# Reshaping a Minibinder for a MarR Family Regulator

The target is a MarR family winged helix-turn-helix transcriptional regulator from Acidocella: MAKTERIPQRDIYDLPDFPSRRTAPYLIQQLARLMATDYHTRVAATGVAPAQAYVLRELWRNEPLSQVEISERLDIGKATVGQSLKRLERAGFIERRRNPEDGRVIMVHLTEKGRGARAPLAAAAVRQVQDIAQVLGAEAARALETQLELLVTEHRNRLKR

The starting design is a minibinder of 63 residues: SDEFSDEEKKAGKKAEKKANKYLDKIEDSDDKDERYKLLTDPEFAAAADVAAGYWLKNYLGKQ

Here is the predicted structure of the unmutated complex.
Amino acid sequence: MAKTERIPQRDIYDLPDFPSRRTAPYLIQQLARLMATDYHTRVAATGVAPAQAYVLRELWRNEPLSQVEISERLDIGKATVGQSLKRLERAGFIERRRNPEDGRVIMVHLTEKGRGARAPLAAAAVRQVQDIAQVLGAEAARALETQLELLVTEHRNRLKR
Amino acid sequence: SDEFSDEEKKAGKKAEKKANKYLDKIEDSDDKDERYKLLTDPEFAAAADVAAGYWLKNYLGKQ
Repeated sequence: MAKTERIPQRDIYDLPDFPSRRTAPYLIQQLARLMATDYHTRVAATGVAPAQAYVLRELWRNEPLSQVEISERLDIGKATVGQSLKRLERAGFIERRRNPEDGRVIMVHLTEKGRGARAPLAAAAVRQVQDIAQVLGAEAARALETQLELLVTEHRNRLKR
Repeated sequence: SDEFSDEEKKAGKKAEKKANKYLDKIEDSDDKDERYKLLTDPEFAAAADVAAGYWLKNYLGKQ
């Protein structure tokens, strides 16, 4: 018996059992959007958007990195990373240099401005962690982190295969 | 004055190094209780605030 003879068009969004907005998949996505907005407000004085801050975070301890390496670390497409790198370079946070061992590879280095930005950008993230612990209590907040780490690992593994 | 003295630069750089030490320890720890203690340490909060204020003024002219 042929199980799947037809290829669905546009209808991956026509699922018969759309999850309630009180289920974990919906709530996780909603919370991510709310927290990204909150983070942006906290760091607005820096002029750095959250997507750019994620790129800087990968570089603070791991510079230099290529665009591909940053894309892999963040689970974000290369084009999206490229846009963040362009904005960060224009704002003076990074410099791009050719890899001396392979001139076709461009490596991303932090400037002094980019290295120093860790303090304001990371402090804002730390305050978000503290805010979660204030709402849930420290024990429940740590348990949530453990559960989220497990889910992130499982989903990353599914996307690999 | 509206420019940094040598003492202000030194204090800002010292605070940055201290905040970064805390952040490195937080990132390296597998112990969630240890990470929480570091995240809530008043010395980390103070160092981060001084370093952030220096950075904003030095690179963006904000205070």

The site is mostly helical. Target residues T46, F93, K113, G116, A117 and P120 form a largely nonpolar pocket, and A122 and V126 offer more nonpolar surface. Charged target residues, including R61, E112, R118 and R142, also face the binder's three helices.

Every structure and outcome here comes from computer prediction, not laboratory measurement. Each round alters the best design so far, called the template, and is judged against it. Changes always refer to binder residues.

## Round 1: What do D24E, D33W, A52V and W55S do?

Binder D24 forms salt bridges with target R61 and R118, and binder D33 with target R142. On helix 3, A52 touches target P120 while W55 fills the pocket.

Prediction: The modelled interaction gets much weaker, and the binder can no longer be placed reliably. Trading a large ring for serine plausibly empties the pocket, but any of the changes could contribute.

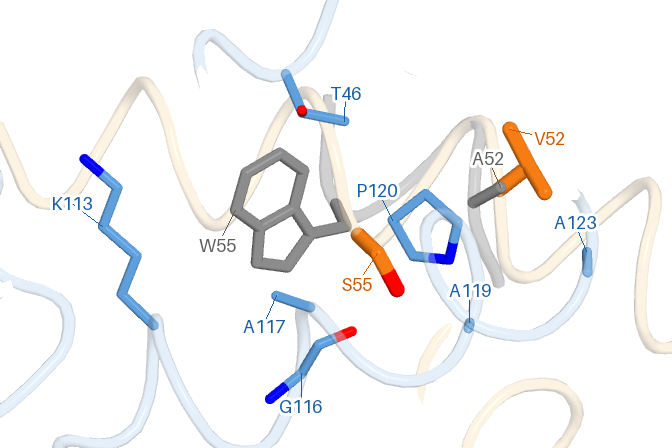
W55S and A52V, overlaid on the template's pose near target T46, K113 and P120, with old side chains gray, new ones orange and target residues blue. Throughout, dashed lines are the polar contacts of just the one model drawn; the text counts only contacts that most of the models share.

## Round 2: How do L23Y, K32L, Y59F and L60F fare?

Binder L23 rests against target R118 and A122, while binder K32 touches target R142 and pairs with E149. On helix 3, Y59 meets target K113 and L60 meets target T46.

Prediction: The modelled interaction weakens. The new Y23 reaches target V126 and hydrogen-bonds to the A123 backbone, and the phenylalanines keep the old contacts. However, the bridge to target E149 disappears, and binder E27 switches from target R118 to R57. Disturbed charge pairing may outweigh the added packing.

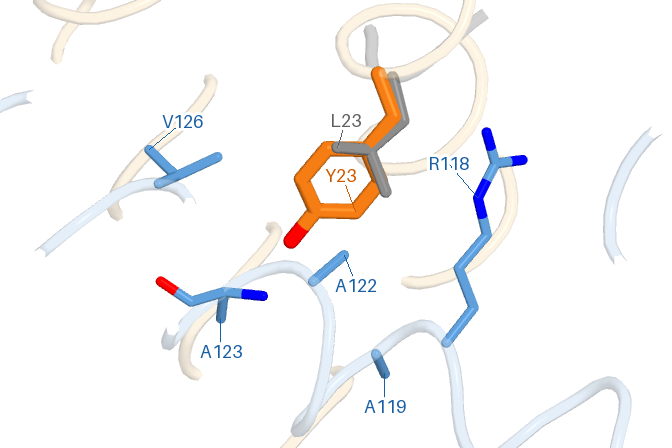
L23Y beside target R118, A122, A123 and V126.

## Round 3: What happens with D24Y?

This single change on helix 1 replaces the aspartate paired with target R61 and R118.

Prediction: The result is a far weaker modelled interaction. The tyrosine only grazes target W60 and R118, and binder L39 loses its hold on target V126 and Q130. A neutral ring cannot form salt bridges, and its bulk probably shifts the binder.

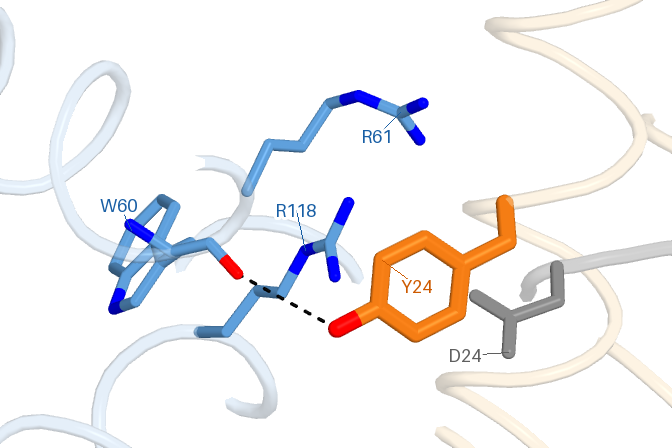
D24Y with target W60, R61 and R118.

## Round 4: What follows from E16M, A52L, W55Y and G61P?

Binder E16 brushes target R115 and G116, and binder G61 has no lasting contact. On helix 3, A52 sits on target P120 and W55 occupies the pocket.

Prediction: The modelled interaction weakens sharply. The new M16 contacts target G116 and L52 stays on target P120, but the tyrosine misses target T46 and F93. Binder D24 and D28 also release target R61. An underfilled pocket and lost charge pairs are both plausible causes.

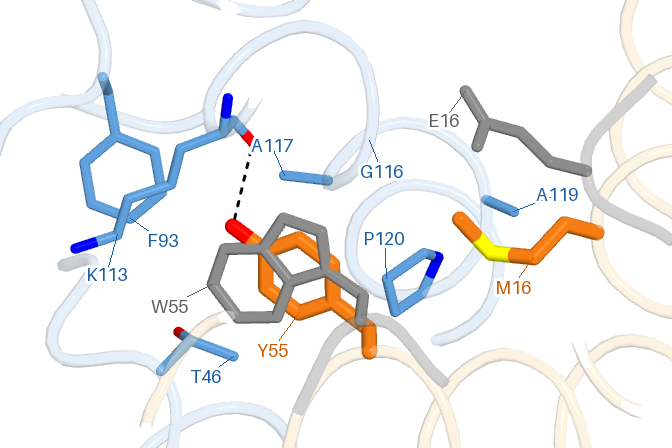
W55Y and E16M among target T46, F93, K113, G116 and P120.

## Round 5: What about D31S, N58K, L60M and K62I?

Binder D31 and N58 have no consistent partner. Binder L60 touches target T46, and binder K62 hydrogen-bonds to the backbone of target A45.

Prediction: The modelled interaction gets stronger, and this design becomes the template. The new K58 forms a salt bridge with target E112, M60 and I62 lie against target T46 and A45 respectively, and S31 stays out of contact. The added charge pair and nonpolar packing may both help, though neither is tested alone.

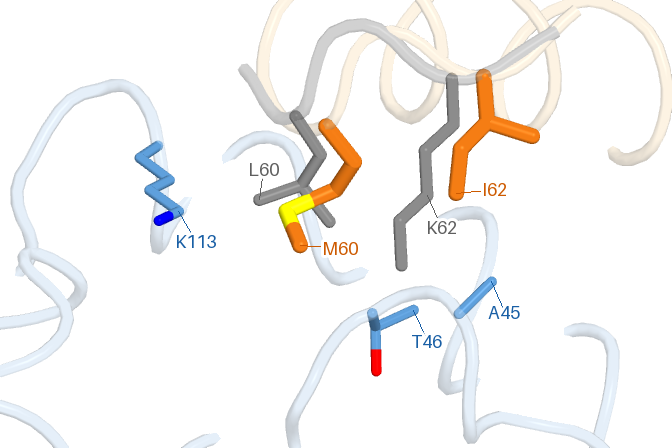
L60M and K62I near target A45, T46 and K113.

## Round 6: Where do E16S, E27W, D33W and R35N lead?

Binder E16 skims the target, and binder E27 leans on target R61. On helix 2, D33 pairs with target R142 and R35 with target E145.

Prediction: A much weaker modelled interaction results. The tryptophans touch the same arginines without offering a negative charge, and S16 and N35 find no steady partner. Binder D24 and D28 lose target R61 too, suggesting that bulk is a poor substitute for charge pairing here.

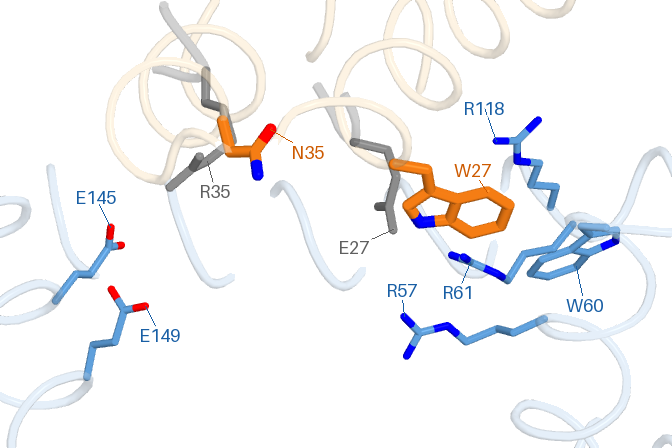
E27W and R35N with target R61, R118, E145 and E149.

## Round 7: What does T40N do?

Binder T40, on helix 2, makes only glancing contact with target Q130.

Prediction: This change strengthens the modelled interaction and joins the template. The asparagine hydrogen-bonds to target Q130, probably because its amide reaches farther than threonine's hydroxyl. Binder L39 now packs against that glutamine and binder K32 pairs with target E145, although binder D49 loses its bridge to target R127.

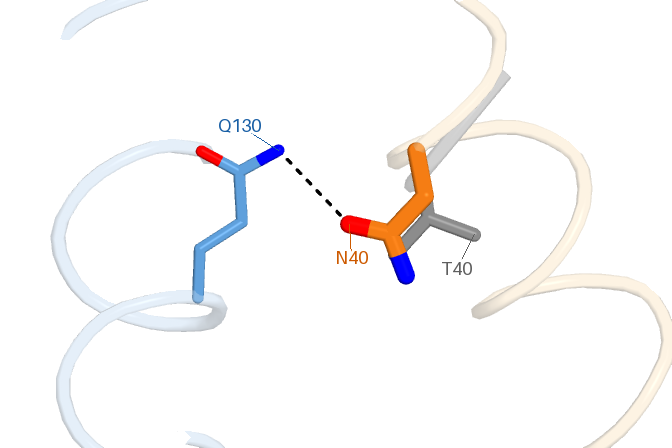
T40N beside target Q130.

## Round 8: How do Y36F and K58S play out?

Binder Y36 lies against target V129, R142 and E145, and hydrogen-bonds to the last. Binder K58 pairs with target E112.

Prediction: The modelled interaction gets weaker. The phenylalanine moves toward target A138 and A141 without the hydrogen bond, and the serine loses target E112. The bridge from binder K32 to target E145 also goes. These polar losses likely matter, but their shares cannot be separated.

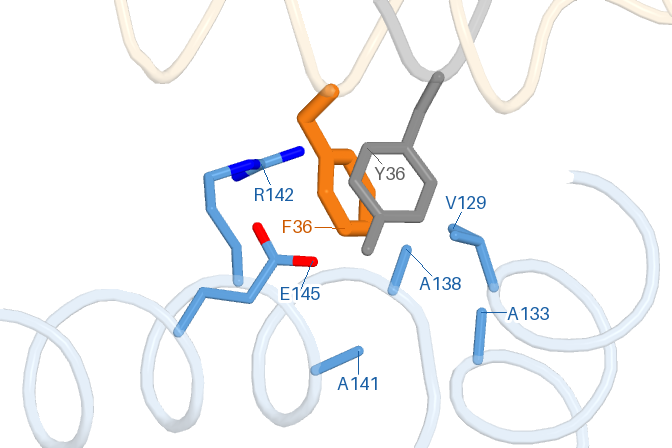
Y36F among target V129, A138, A141, R142 and E145.

## Round 9: What comes of E27D?

Binder E27 rests against target R61. Aspartate keeps its charge on a shorter side chain.

Prediction: The modelled interaction is essentially unchanged, so the template keeps E27. The aspartate forms salt bridges with target R61 and R118, and the contacts do not explain why these bring no gain.

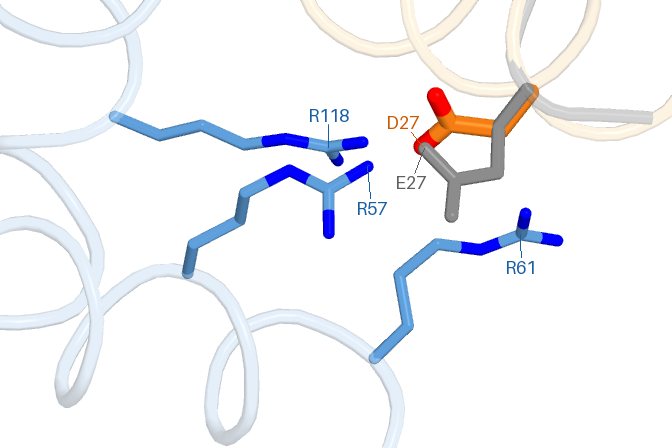
E27D with target R57, R61 and R118.

## Round 10: What happens with D33G, L56V, K58S and Y59K?

Binder D33 and K58 pair with target R142 and E112 respectively. Binder L56 covers target A45 and T46, and binder Y59 touches target K113.

Prediction: The modelled interaction becomes far weaker. The salt bridges at positions 33 and 58 vanish, and the shorter valine falls out of contact. The new K59 still meets target K113, placing like charges together. Several losses probably add up, despite binder K13 picking up target E112.

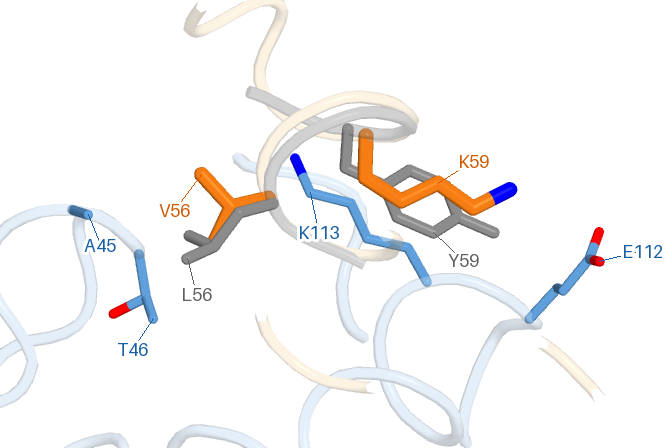
Y59K and L56V near target A45, T46, E112 and K113.

## Round 11: What do E27R and Y59R do together?

Arginines replace binder E27, next to target R61, and binder Y59, next to target K113.

Prediction: The modelled interaction weakens greatly, leaving no trustworthy pose from which to read contacts. Repulsion is a reasonable guess, since each change brings a positive charge toward another.

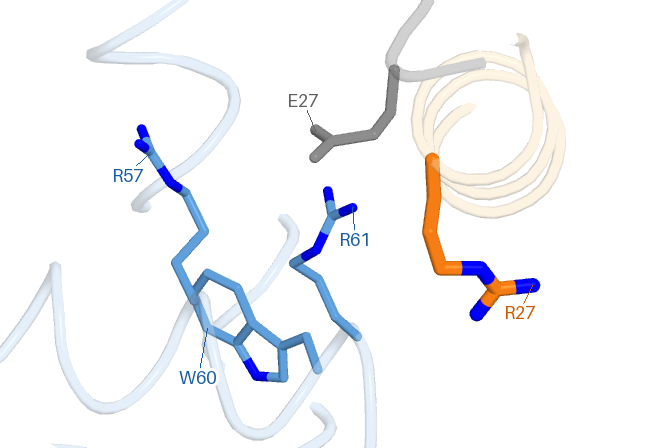
E27R with target R57, W60 and R61.

## Round 12: How does E27K fare?

Here only the binder glutamate resting on target R61 changes, this time to lysine.

Prediction: The modelled interaction is much weaker. The lysine hardly reaches target R61, and binder D24 and D28 lose their bridges to it. Since aspartate is tolerated here, the likely problem is a positive charge disrupting the binder's acidic patch.

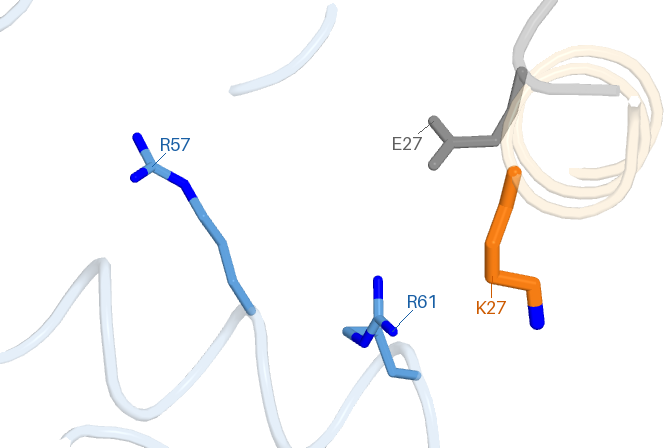
E27K beside target R57 and R61.

## Round 13: What is the effect of L23R?

Binder L23, adjoining that patch on helix 1, sits against target R118 and A122.

Prediction: The modelled interaction loses a great deal of strength. The arginine keeps those contacts and hydrogen-bonds to the backbone of target A119, yet binder D24 and D28 let go of target R61. A long, positive side chain beside target R118 may push helix 1 out of position.

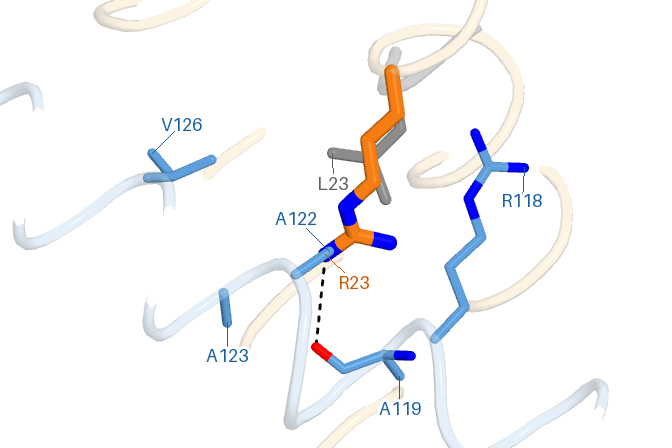
L23R among target R118, A119 and A122.

## Round 14: What about D28E and Y36L?

Binder D28 pairs with target R61. Binder Y36 touches target V129 and R142 and hydrogen-bonds to E145.

Prediction: This pair makes the modelled interaction far weaker. The glutamate has no stable contact despite keeping the charge, and binder D24 also loses target R61. The leucine packs only against target A138. Side chain length may matter at position 28, though this round does not isolate it.

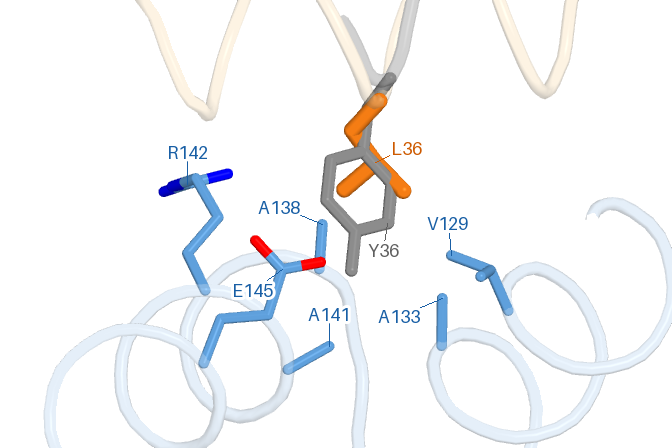
Y36L near target V129, A138, R142 and E145.

## Round 15: Where do L39M and F44Y lead?

Binder L39, on helix 2, and F44, on helix 3, both touch target V126. The leucine also lies against target Q130, with which it shares a backbone hydrogen bond.

Prediction: A stronger modelled interaction emerges, and both changes enter the template. The methionine keeps target V126 and the hydrogen bond while moving its packing from target Q130 to V129. The tyrosine stays on target V126. Flexible methionine may fit these valines better, but either change could be responsible.

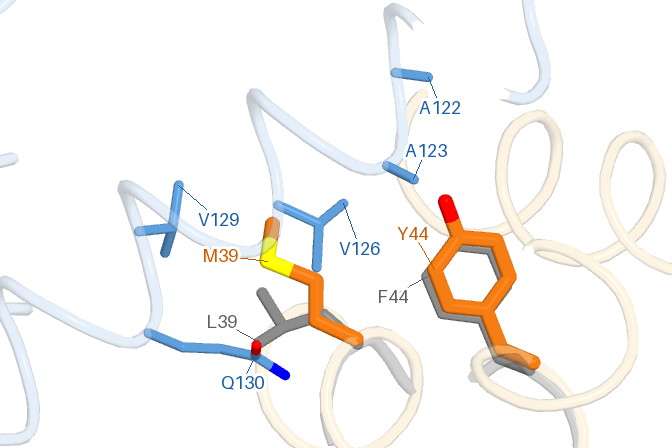
L39M and F44Y with target V126, V129 and Q130.

## Round 16: What follows from L23I and L56W?

Binder L23 contacts target R118 and A122, and binder L56 contacts target A45 and T46.

Prediction: The modelled interaction weakens. The isoleucine keeps the same partners, the tryptophan extends to target P120, and binder E27 gains bridges to target R61 and R118. Binder I62, however, loses target A45. The contacts offer no clear explanation, though a poorer steric fit is possible.

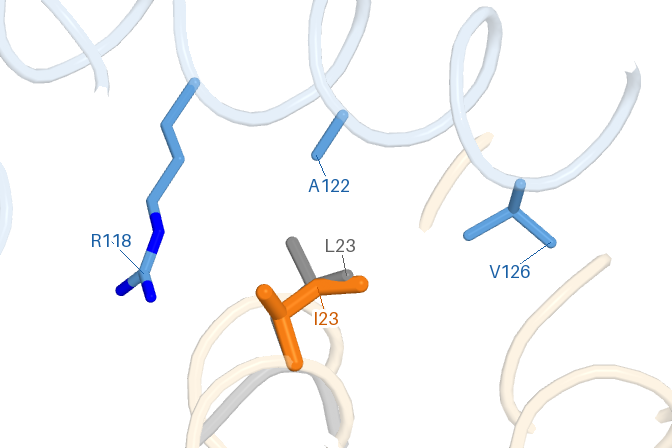
L23I beside target R118, A122 and V126.

## Round 17: How do Y36L and W55F play out?

Binder Y36 touches target V129, A133, R142 and E145, hydrogen-bonding to the glutamate. Binder W55 fills the pocket and hydrogen-bonds to the backbone of target K113.

Prediction: The modelled interaction holds about level, and the template stays. The phenylalanine keeps the pocket contacts without the hydrogen bond, suggesting that filling the space matters more. The leucine retains only target A133. Its tolerance here points toward D28E as the problem in round 14, although the surrounding sequences differ.

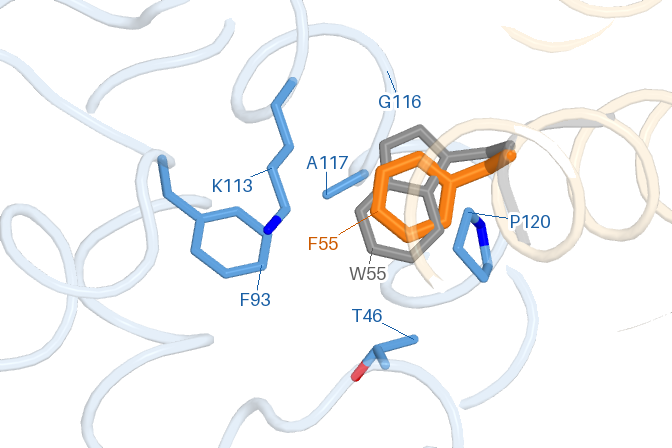
W55F among target T46, F93, K113, G116, A117 and P120.

## What does this target want from a binder?

The best design comes from round 15 and carries D31S, L39M, N58K, T40N, F44Y, L60M and K62I. Its modelled interaction is much stronger than the starting design's, and its interface is predicted with confidence.

Its sequence is: SDEFSDEEKKAGKKAEKKANKYLDKIEDSDSKDERYKLMNDPEYAAAADVAAGYWLKKYMGIQ

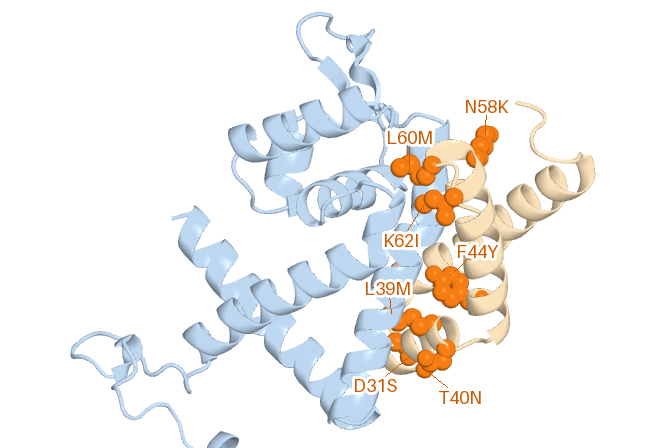
The final complex, with the target pale blue, the binder pale orange and side chains that differ from the start as orange spheres.

On helix 1, the predictions favor an acidic patch facing target R61 and R118: aspartate at 24, probably aspartate at 28, and either acid at 27. Leucine at 23 fares better than any variant that replaces it.

On helix 2, they favor asparagine at 40 for hydrogen bonding to target Q130, and methionine at 39, together with helix 3's tyrosine at 44, over the target's valines. The best design also keeps K32 and D33 opposite target E149 and R142, while position 36 can accept leucine in at least one setting.

On helix 3, they favor a pocket-filling aromatic at 55, either tryptophan or apparently phenylalanine. Lysine at 58 complements target E112, and tyrosine at 59 lies against target K113. Medium-sized nonpolar side chains at 56, 60 and loop position 62 cover target A45 and T46.

The predictions argue against positive charge at 23 or 27 and tyrosine at 24. Less directly, they disfavor positive charge at 59 and small side chains at 55 or 56. The most frequent warning sign is losing the salt bridges to target R61, which repeatedly accompanies a much weaker modelled interaction, even when new contacts form elsewhere.